Substitutions in a minibinder against a polymerase beta nucleotidyltransferase domain

The target, a polymerase beta nucleotidyltransferase domain-containing protein from the Bacteroidota/Chlorobiota group, or possibly one domain of it: MSDPYASYRATMRRRGEQARREQERRRRRARTTARRVAAYLRRTYGADRVVLFGSIAGEEIPLGPRSDIDLAVWGLDAADYFEAVARVQDEAAPFPVDLVRIEQCPESLRNVIQREGREL

The starting binder, 70 residues in three helices: MTEFERRLRERIARSSPRLSPEEQEEVFRLILRIAEAFDEAARAGLRNAFRTPRGREALRVLREFLRRAR

In silico complex, binder last:
Amino acid sequence: MSDPYASYRATMRRRGEQARREQERRRRRARTTARRVAAYLRRTYGADRVVLFGSIAGEEIPLGPRSDIDLAVWGLDAADYFEAVARVQDEAAPFPVDLVRIEQCPESLRNVIQREGREL
Amino acid sequence: MTEFERRLRERIARSSPRLSPEEQEEVFRLILRIAEAFDEAARAGLRNAFRTPRGREALRVLREFLRRAR
């Protein structure tokens, strides 16, 4: 090795690439899980529409170890909401789920969902 | 008793027939506590009640009840 600094740089590049690949795999698994949860919400609770938003929906935001699957749902009855939240946590394990009824969400969040959401 | 509470009781009875009436009442009261935490979170600008420590604990307990209810 004529340049020990070059060996260090090569190691750092490999670690960077591995981290990116792990992020991609985690994002793919989370998106697959999100589609399963959406189908579950439509089937079990009669939901009309489910939209994925937040970090899992995007490509550029790094995922943390606690990144949630963020879902907005249309047509989920308010009386069913709390049961549905609990059930989707088990359905989506090991990913945590943040489930928002569009009928009862702040305007600022509704705007984020409209801008960044991906229909499932 | 509010219309929401009446509908909630009906939904619990339908979705959790294997729970005793006493267990159904526990689920009902737990959900009311979660709904209160949801209102608190909304006033604070949070997306849902489950981002608070109280909401997370209530969710954990509700999940355990619902797993038994199947």

The site centers on a target helix bearing the hydrophobic residues Tyr81, Phe82, Val85 and Ala86. Around them lie the target's acidic Asp68, Asp70, Asp77, Asp80, Glu83, Asp90 and Asp98. All structures and outcomes here are computed predictions, not laboratory measurements. Each mutant is made from, and compared with, the best design so far, called the parent.

1. Q: Binder Phe38, in helix 2, rests against target Tyr81. Does phenylalanine 38 to arginine strengthen or weaken the complex?
A: It is predicted to weaken it greatly, and the parent stays. The mutant has no reliable placement on the target. In this parent, a long, charged side chain may fit poorly beside the tyrosine ring.

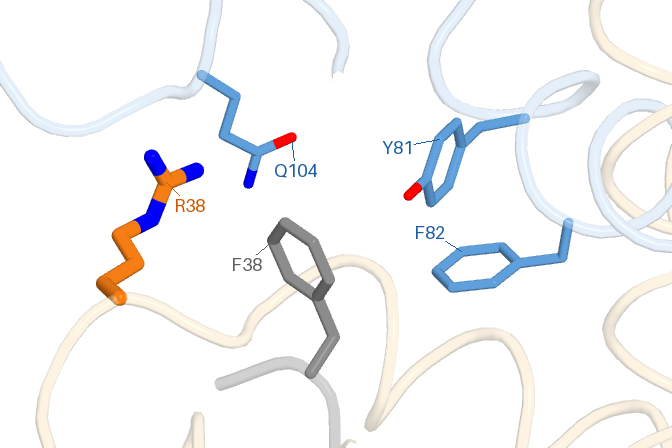
Phenylalanine 38 to arginine, overlaid on the parent's pose, with the old side chain gray, the new one orange, and target Tyr81, Phe82 and Gln104 blue. Throughout, dashed lines are the polar contacts of just the one model drawn; only those that persist from model to model count as bonds in the text.

2. Q: Binder Arg7, in helix 1, forms a salt bridge with target Asp77. What does arginine 7 to methionine do to affinity?
A: It lowers predicted affinity and is dropped. How the mutant docks is uncertain. Methionine is long but uncharged, so loss of the salt bridge is the likely cause.

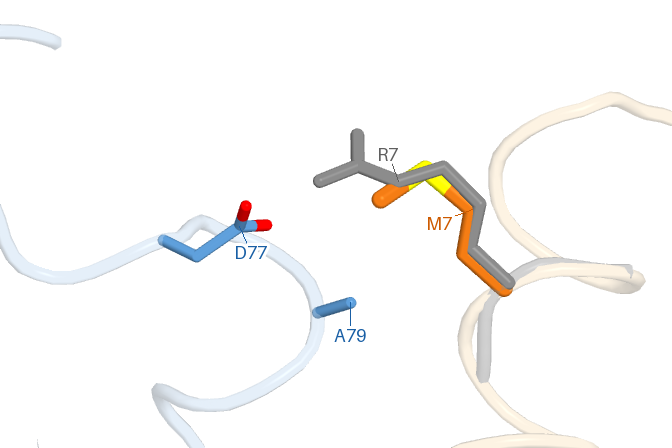
Arginine 7 to methionine, with target Asp77 and Ala79.

3. Q: Binder Phe38 still lies against target Tyr81. Does the phenylalanine 38 to aspartate mutant show enhanced affinity over the parent?
A: No, predicted affinity is comparable, and the parent stays. The binder docks differently, with Asp38 forming a salt bridge to target Arg13. The tie therefore says little about whether aspartate suits the original site.

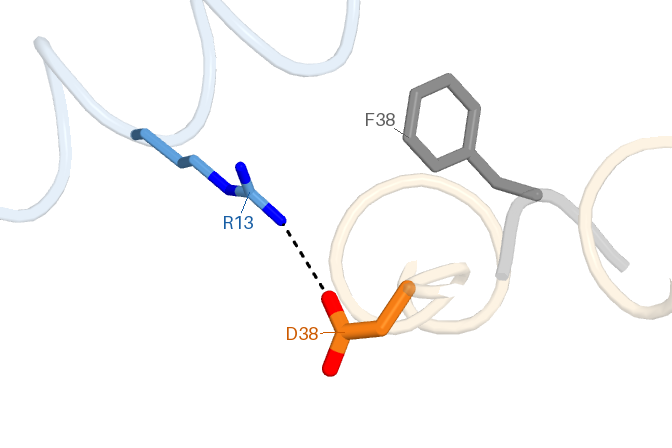
Phenylalanine 38 to aspartate, with target Arg13 and the parent overlaid on the mutant's pose.

4. Q: Binder Ala37, in helix 2, has no consistent contact with the target. Is alanine 37 to leucine likely to strengthen binding?
A: Yes, it is predicted to, and this mutant becomes the parent. Leu37 makes no lasting target contact either, and binder Leu59 loses touch with target Val85. The contacts do not explain the gain, though leucine might steady the binder's own fold.

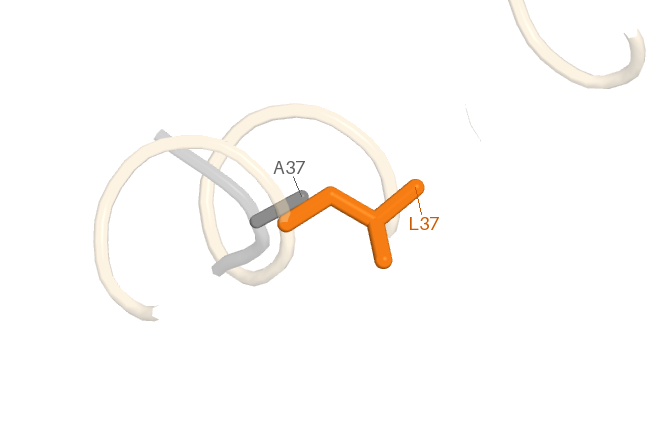
Alanine 37 to leucine, with no target residue near enough to draw.

5. Q: Binder Arg47, in a loop, forms salt bridges with target Asp70 and Asp98 and leans on Leu109. Does arginine 47 to histidine strengthen or weaken the complex?
A: It does neither in the prediction, so Arg47 stays. His47 hydrogen-bonds to target Asp98 and touches Pro106 and Leu109. Elsewhere, binder Phe50 meets target Phe82, binder Arg51 pairs with target Asp70, and binder Leu66 makes a backbone hydrogen bond to target Arg87. These contacts may offset the lost salt bridges.

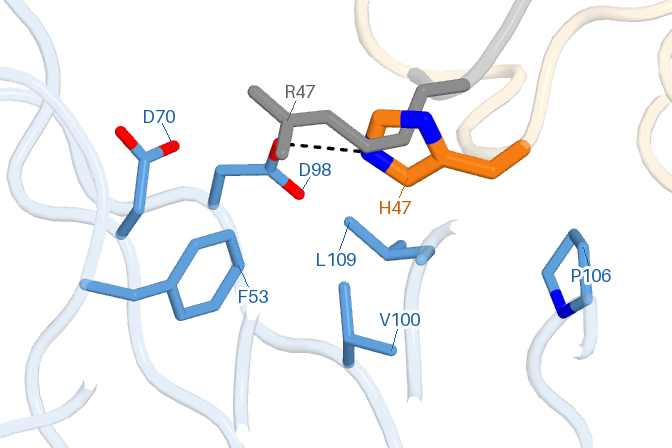
Arginine 47 to histidine, with target residues including Asp70, Asp98, Pro106 and Leu109.

6. Q: Binder Arg7 pairs with target Asp77. What does arginine 7 to lysine do to affinity?
A: It leaves predicted affinity about unchanged, and the parent stays. Lys7 keeps the salt bridge, and both it and binder Arg11 gain contact with target Ala79. Set beside the methionine mutant, this suggests that position 7 needs a positive charge more than arginine's particular shape.

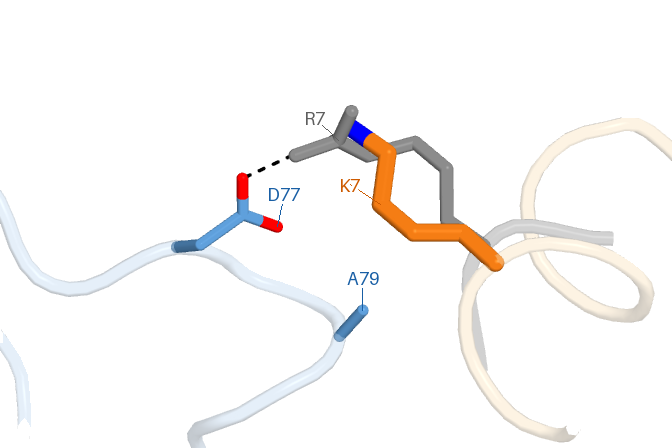
Arginine 7 to lysine, with target Asp77 and Ala79.

7. Q: Binder Asn48, in the loop, only grazes target Asp98 in this parent. Does the asparagine 48 to aspartate mutant show enhanced affinity?
A: No, predicted affinity is diminished, and Asn48 stays. Asp48 puts a negative charge near target Asp68 and Asp98. Since asparagine and aspartate have nearly the same shape, repulsion is the probable reason.

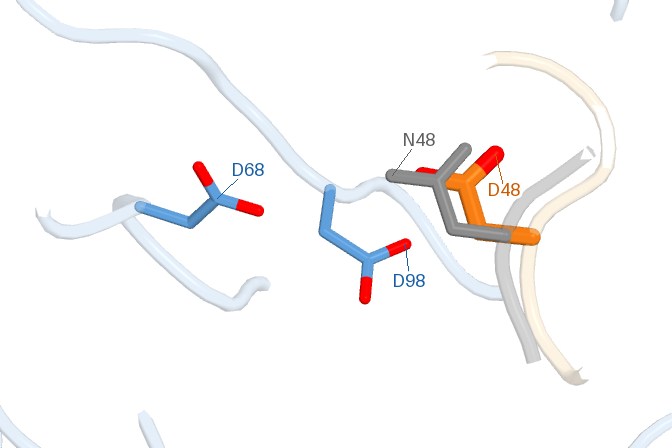
Asparagine 48 to aspartate, with target Asp68 and Asp98.

8. Q: Binder Ala35, in helix 2, sits against target Phe82. Is alanine 35 to phenylalanine likely to strengthen binding?
A: No, it is expected to weaken binding greatly and is discarded. No dependable docking emerges. Alanine's methyl group already reaches the target's ring, so there is probably no room for a bulky aromatic side chain.

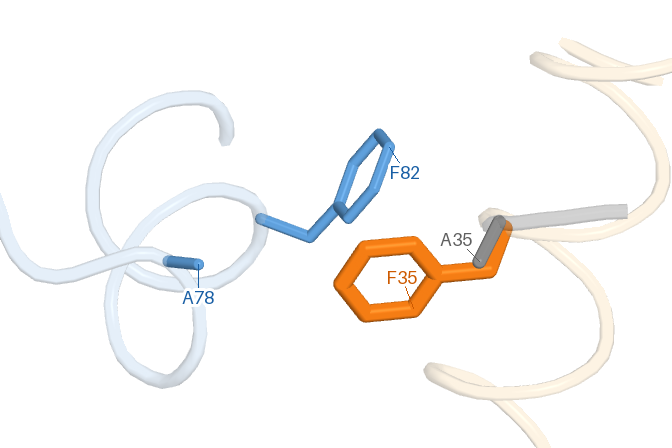
Alanine 35 to phenylalanine, with target Ala78 and Phe82.

9. Q: Binder Ile34, in helix 2, also touches target Phe82. Does isoleucine 34 to methionine strengthen or weaken the complex?
A: It is predicted to strengthen it greatly, and Met34 joins Leu37 in the parent. Met34 keeps the contact with target Phe82, which binder Phe50 now touches too. Binder Leu59 regains target Val85, and binder Leu66 makes a backbone hydrogen bond to target Arg87. Unbranched, flexible methionine may fit around the ring better, letting the rest of the binder settle.

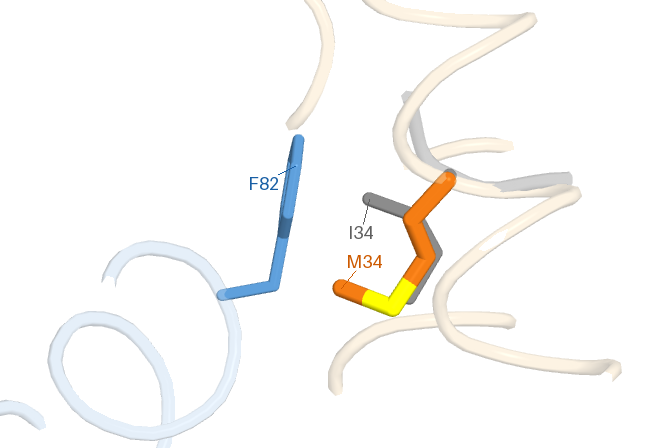
Isoleucine 34 to methionine, with target Phe82.

10. Q: Binder Phe50, in the loop, lies against target Phe82 and Val85. What does phenylalanine 50 to asparagine do to affinity?
A: It leaves computed affinity about the same, and Phe50 stays. The smaller, polar Asn50 only brushes target Val85, Gln89 and Val97. The ring's packing appears dispensable, a reminder that a visible contact need not contribute much.

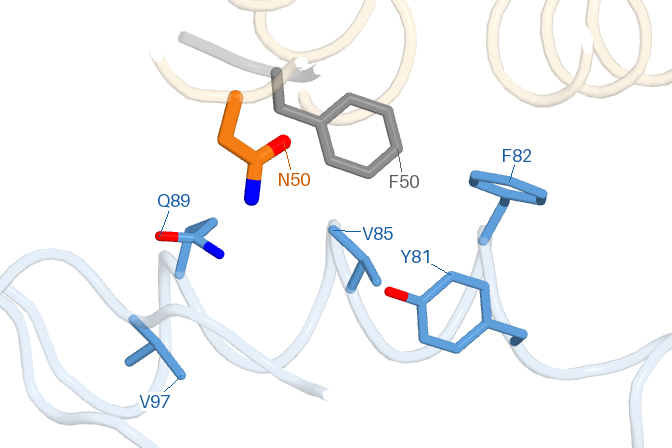
Phenylalanine 50 to asparagine, with target Tyr81, Phe82, Val85, Gln89 and Val97.

11. Q: Binder Arg11, in helix 1, forms salt bridges with target Asp77 and Asp80 and touches Ala79. Does the arginine 11 to methionine mutant show enhanced affinity over the parent?
A: No, predicted affinity is sharply diminished, and Arg11 stays. The mutant cannot be placed with confidence. A neutral side chain cannot pair with either aspartate, which probably costs helix 1 an anchor.

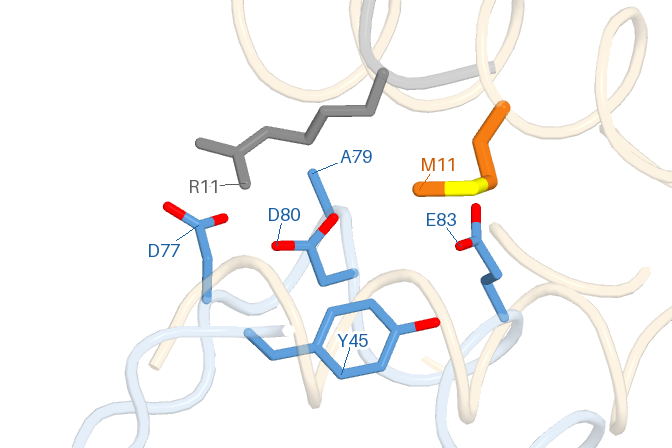
Arginine 11 to methionine, overlaid on the parent's pose, with target residues including Asp77, Ala79 and Asp80.

12. Q: In the present parent, binder Phe38 contacts both Tyr81 and Phe82 of the target. Is phenylalanine 38 to arginine likely to strengthen binding?
A: Yes, stronger binding is predicted, and Arg38 is carried forward. It lies against target Phe82 and hydrogen-bonds to Gln104. The same substitution fares far worse in mutant 1, which lacks Met34 and Leu37. One or both may position helix 2 so that arginine can use its nonpolar stem and its polar tip together.

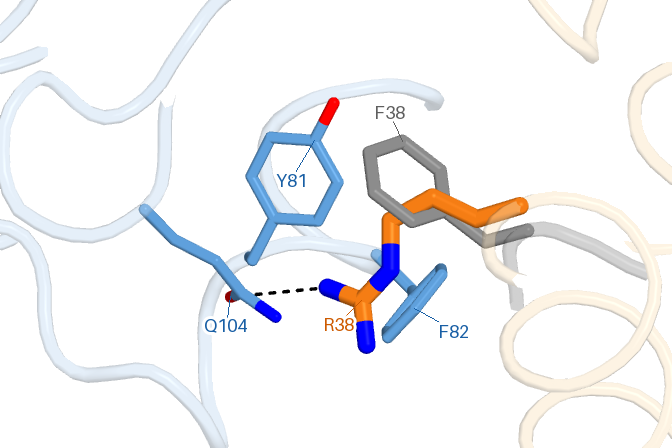
Phenylalanine 38 to arginine, with target Tyr81, Phe82 and Gln104.

13. Q: Binder Leu8, in helix 1, makes only glancing contact with target Ala79. Does leucine 8 to isoleucine strengthen or weaken the complex?
A: It greatly weakens the modelled complex, and Leu8 stays. The mutant finds no well-defined position, a result that so slight a contact does not explain. Isoleucine branches close to the backbone and might disturb the helix or its packing within the binder.

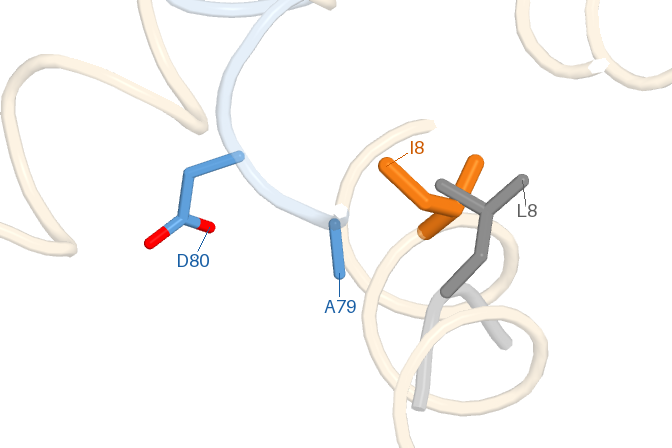
Leucine 8 to isoleucine, overlaid on the parent's pose, with target Ala79 and Asp80.

14. Q: Binder Arg63, in helix 3, runs along target Ala86 and Gln89 and forms a salt bridge with Asp90. What does arginine 63 to asparagine do to affinity?
A: It lowers predicted affinity steeply and is dropped. The docking becomes uncertain. Asparagine is short and neutral, so it probably gives up both the packing and the charge pair.

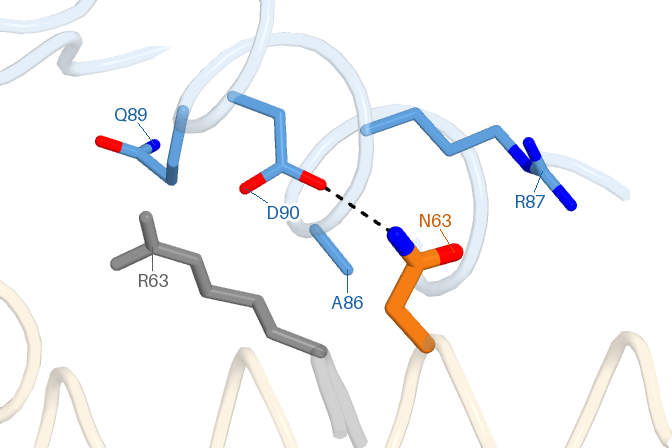
Arginine 63 to asparagine, with target Ala86, Arg87, Gln89 and Asp90.

15. Q: Binder Leu66, in helix 3, rests on target Glu83 and Arg87, with a backbone hydrogen bond to the latter. Does the leucine 66 to histidine mutant show enhanced affinity?
A: No, expected affinity is greatly diminished, and Leu66 stays. No convincing bound arrangement appears. Leucine likely suits the nonpolar stems of those charged side chains better than a rigid, polar ring does.

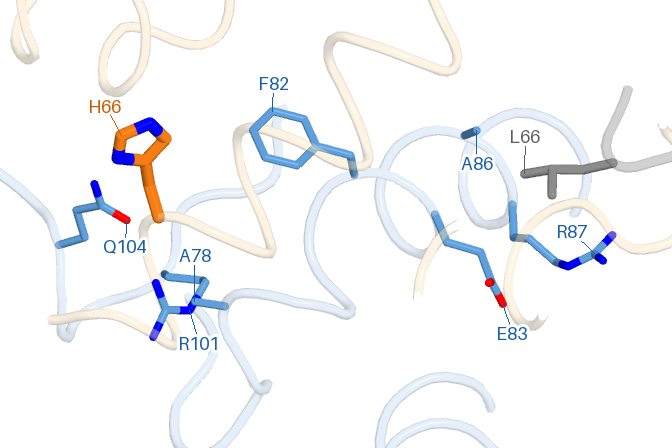
Leucine 66 to histidine, overlaid on the parent's pose, with target residues including Phe82, Glu83, Ala86 and Arg87.

16. Q: Binder Arg70, at the C-terminus, sits near target Arg87, which is also positive. Is arginine 70 to lysine likely to strengthen binding?
A: No, much weaker binding is predicted, and Arg70 stays. The mutant's position on the target is unresolved. Lysine keeps the charge and arginine has no evident favorable contact to lose, so the contacts leave this result unexplained.

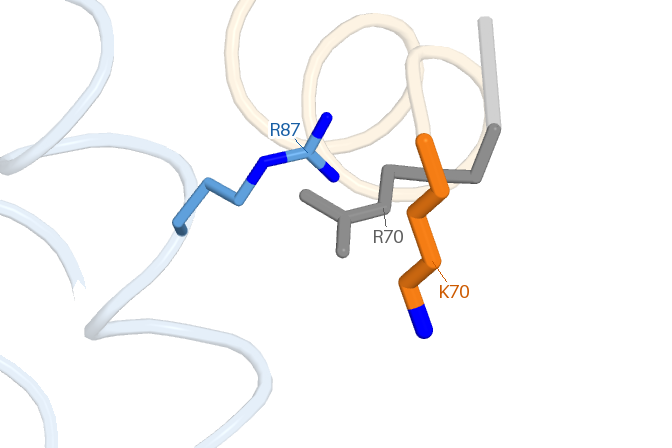
Arginine 70 to lysine, overlaid on the parent's pose, with target Arg87.

17. Q: Binder Arg11 lies against target Asp77 and Asp80, forming salt bridges with both. Does arginine 11 to tryptophan strengthen or weaken the complex?
A: It is predicted to weaken it greatly, and the parent stays. The mutant has no trustworthy docking. Neither flexible methionine nor bulky tryptophan replaces arginine here, which points to the missing positive charge as the shared cause.

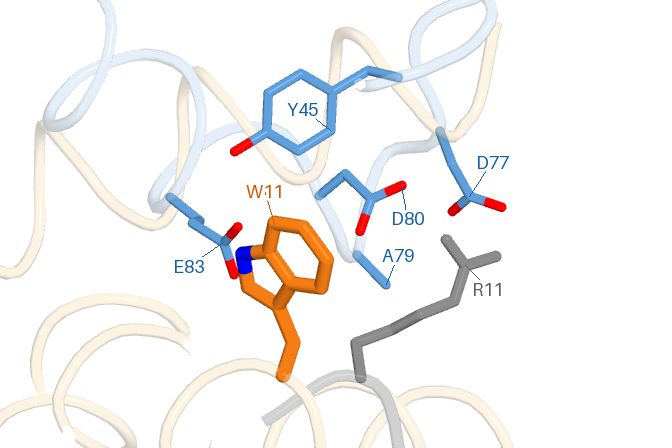
Arginine 11 to tryptophan, overlaid on the parent's pose, with target residues including Asp77, Ala79 and Asp80.

The best design overall combines alanine 37 to leucine, isoleucine 34 to methionine and phenylalanine 38 to arginine. It is predicted to bind far better than the starting binder, and its interface is modelled with confidence.

Its sequence: MTEFERRLRERIARSSPRLSPEEQEEVFRLILRMAELRDEAARAGLRNAFRTPRGREALRVLREFLRRAR

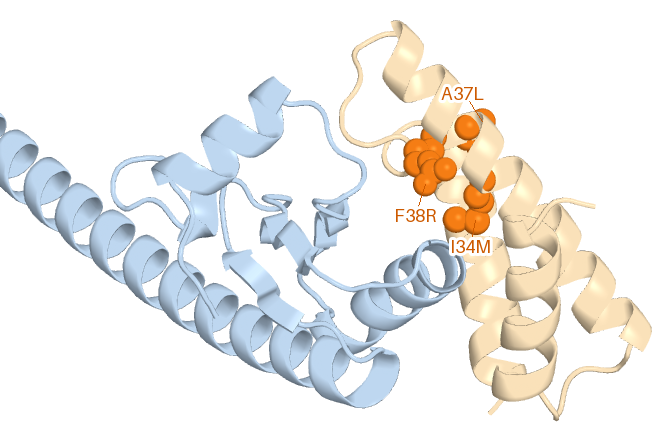
The whole final complex, with the target pale blue, the binder pale orange, and side chains that differ from the start as orange spheres.

The predictions favor a binder that fits closely around target Phe82 and meets the surrounding acidic residues with positive charge. On binder helix 2, Ile31, Met34, Ala35 and Arg38 contact that ring. Position 34 does better with flexible methionine than with isoleucine, and position 35 with small alanine than with phenylalanine. Leucine helps at 37 without steady target contact. Arginine at 38 reaches target Gln104, but is favored only in the parent carrying Met34 and Leu37, so a rejected substitution can merit another try once its neighbors change.

Around this center, the predictions favor arginine or lysine at binder position 7 for target Asp77, arginine at 11 for Asp77 and Asp80, arginine at 63 for Asp90, and nonpolar leucine at 66 against Glu83 and Arg87. The binder's loop is more tolerant, accepting histidine at 47 or asparagine at 50 without gain. The changes to avoid are neutral side chains at 7, 11 or 63, bulk at 35, a negative charge at 48 and a polar ring at 66. Binder Leu8 and Arg70 are also best kept, since even conservative substitutions there are predicted to be very costly.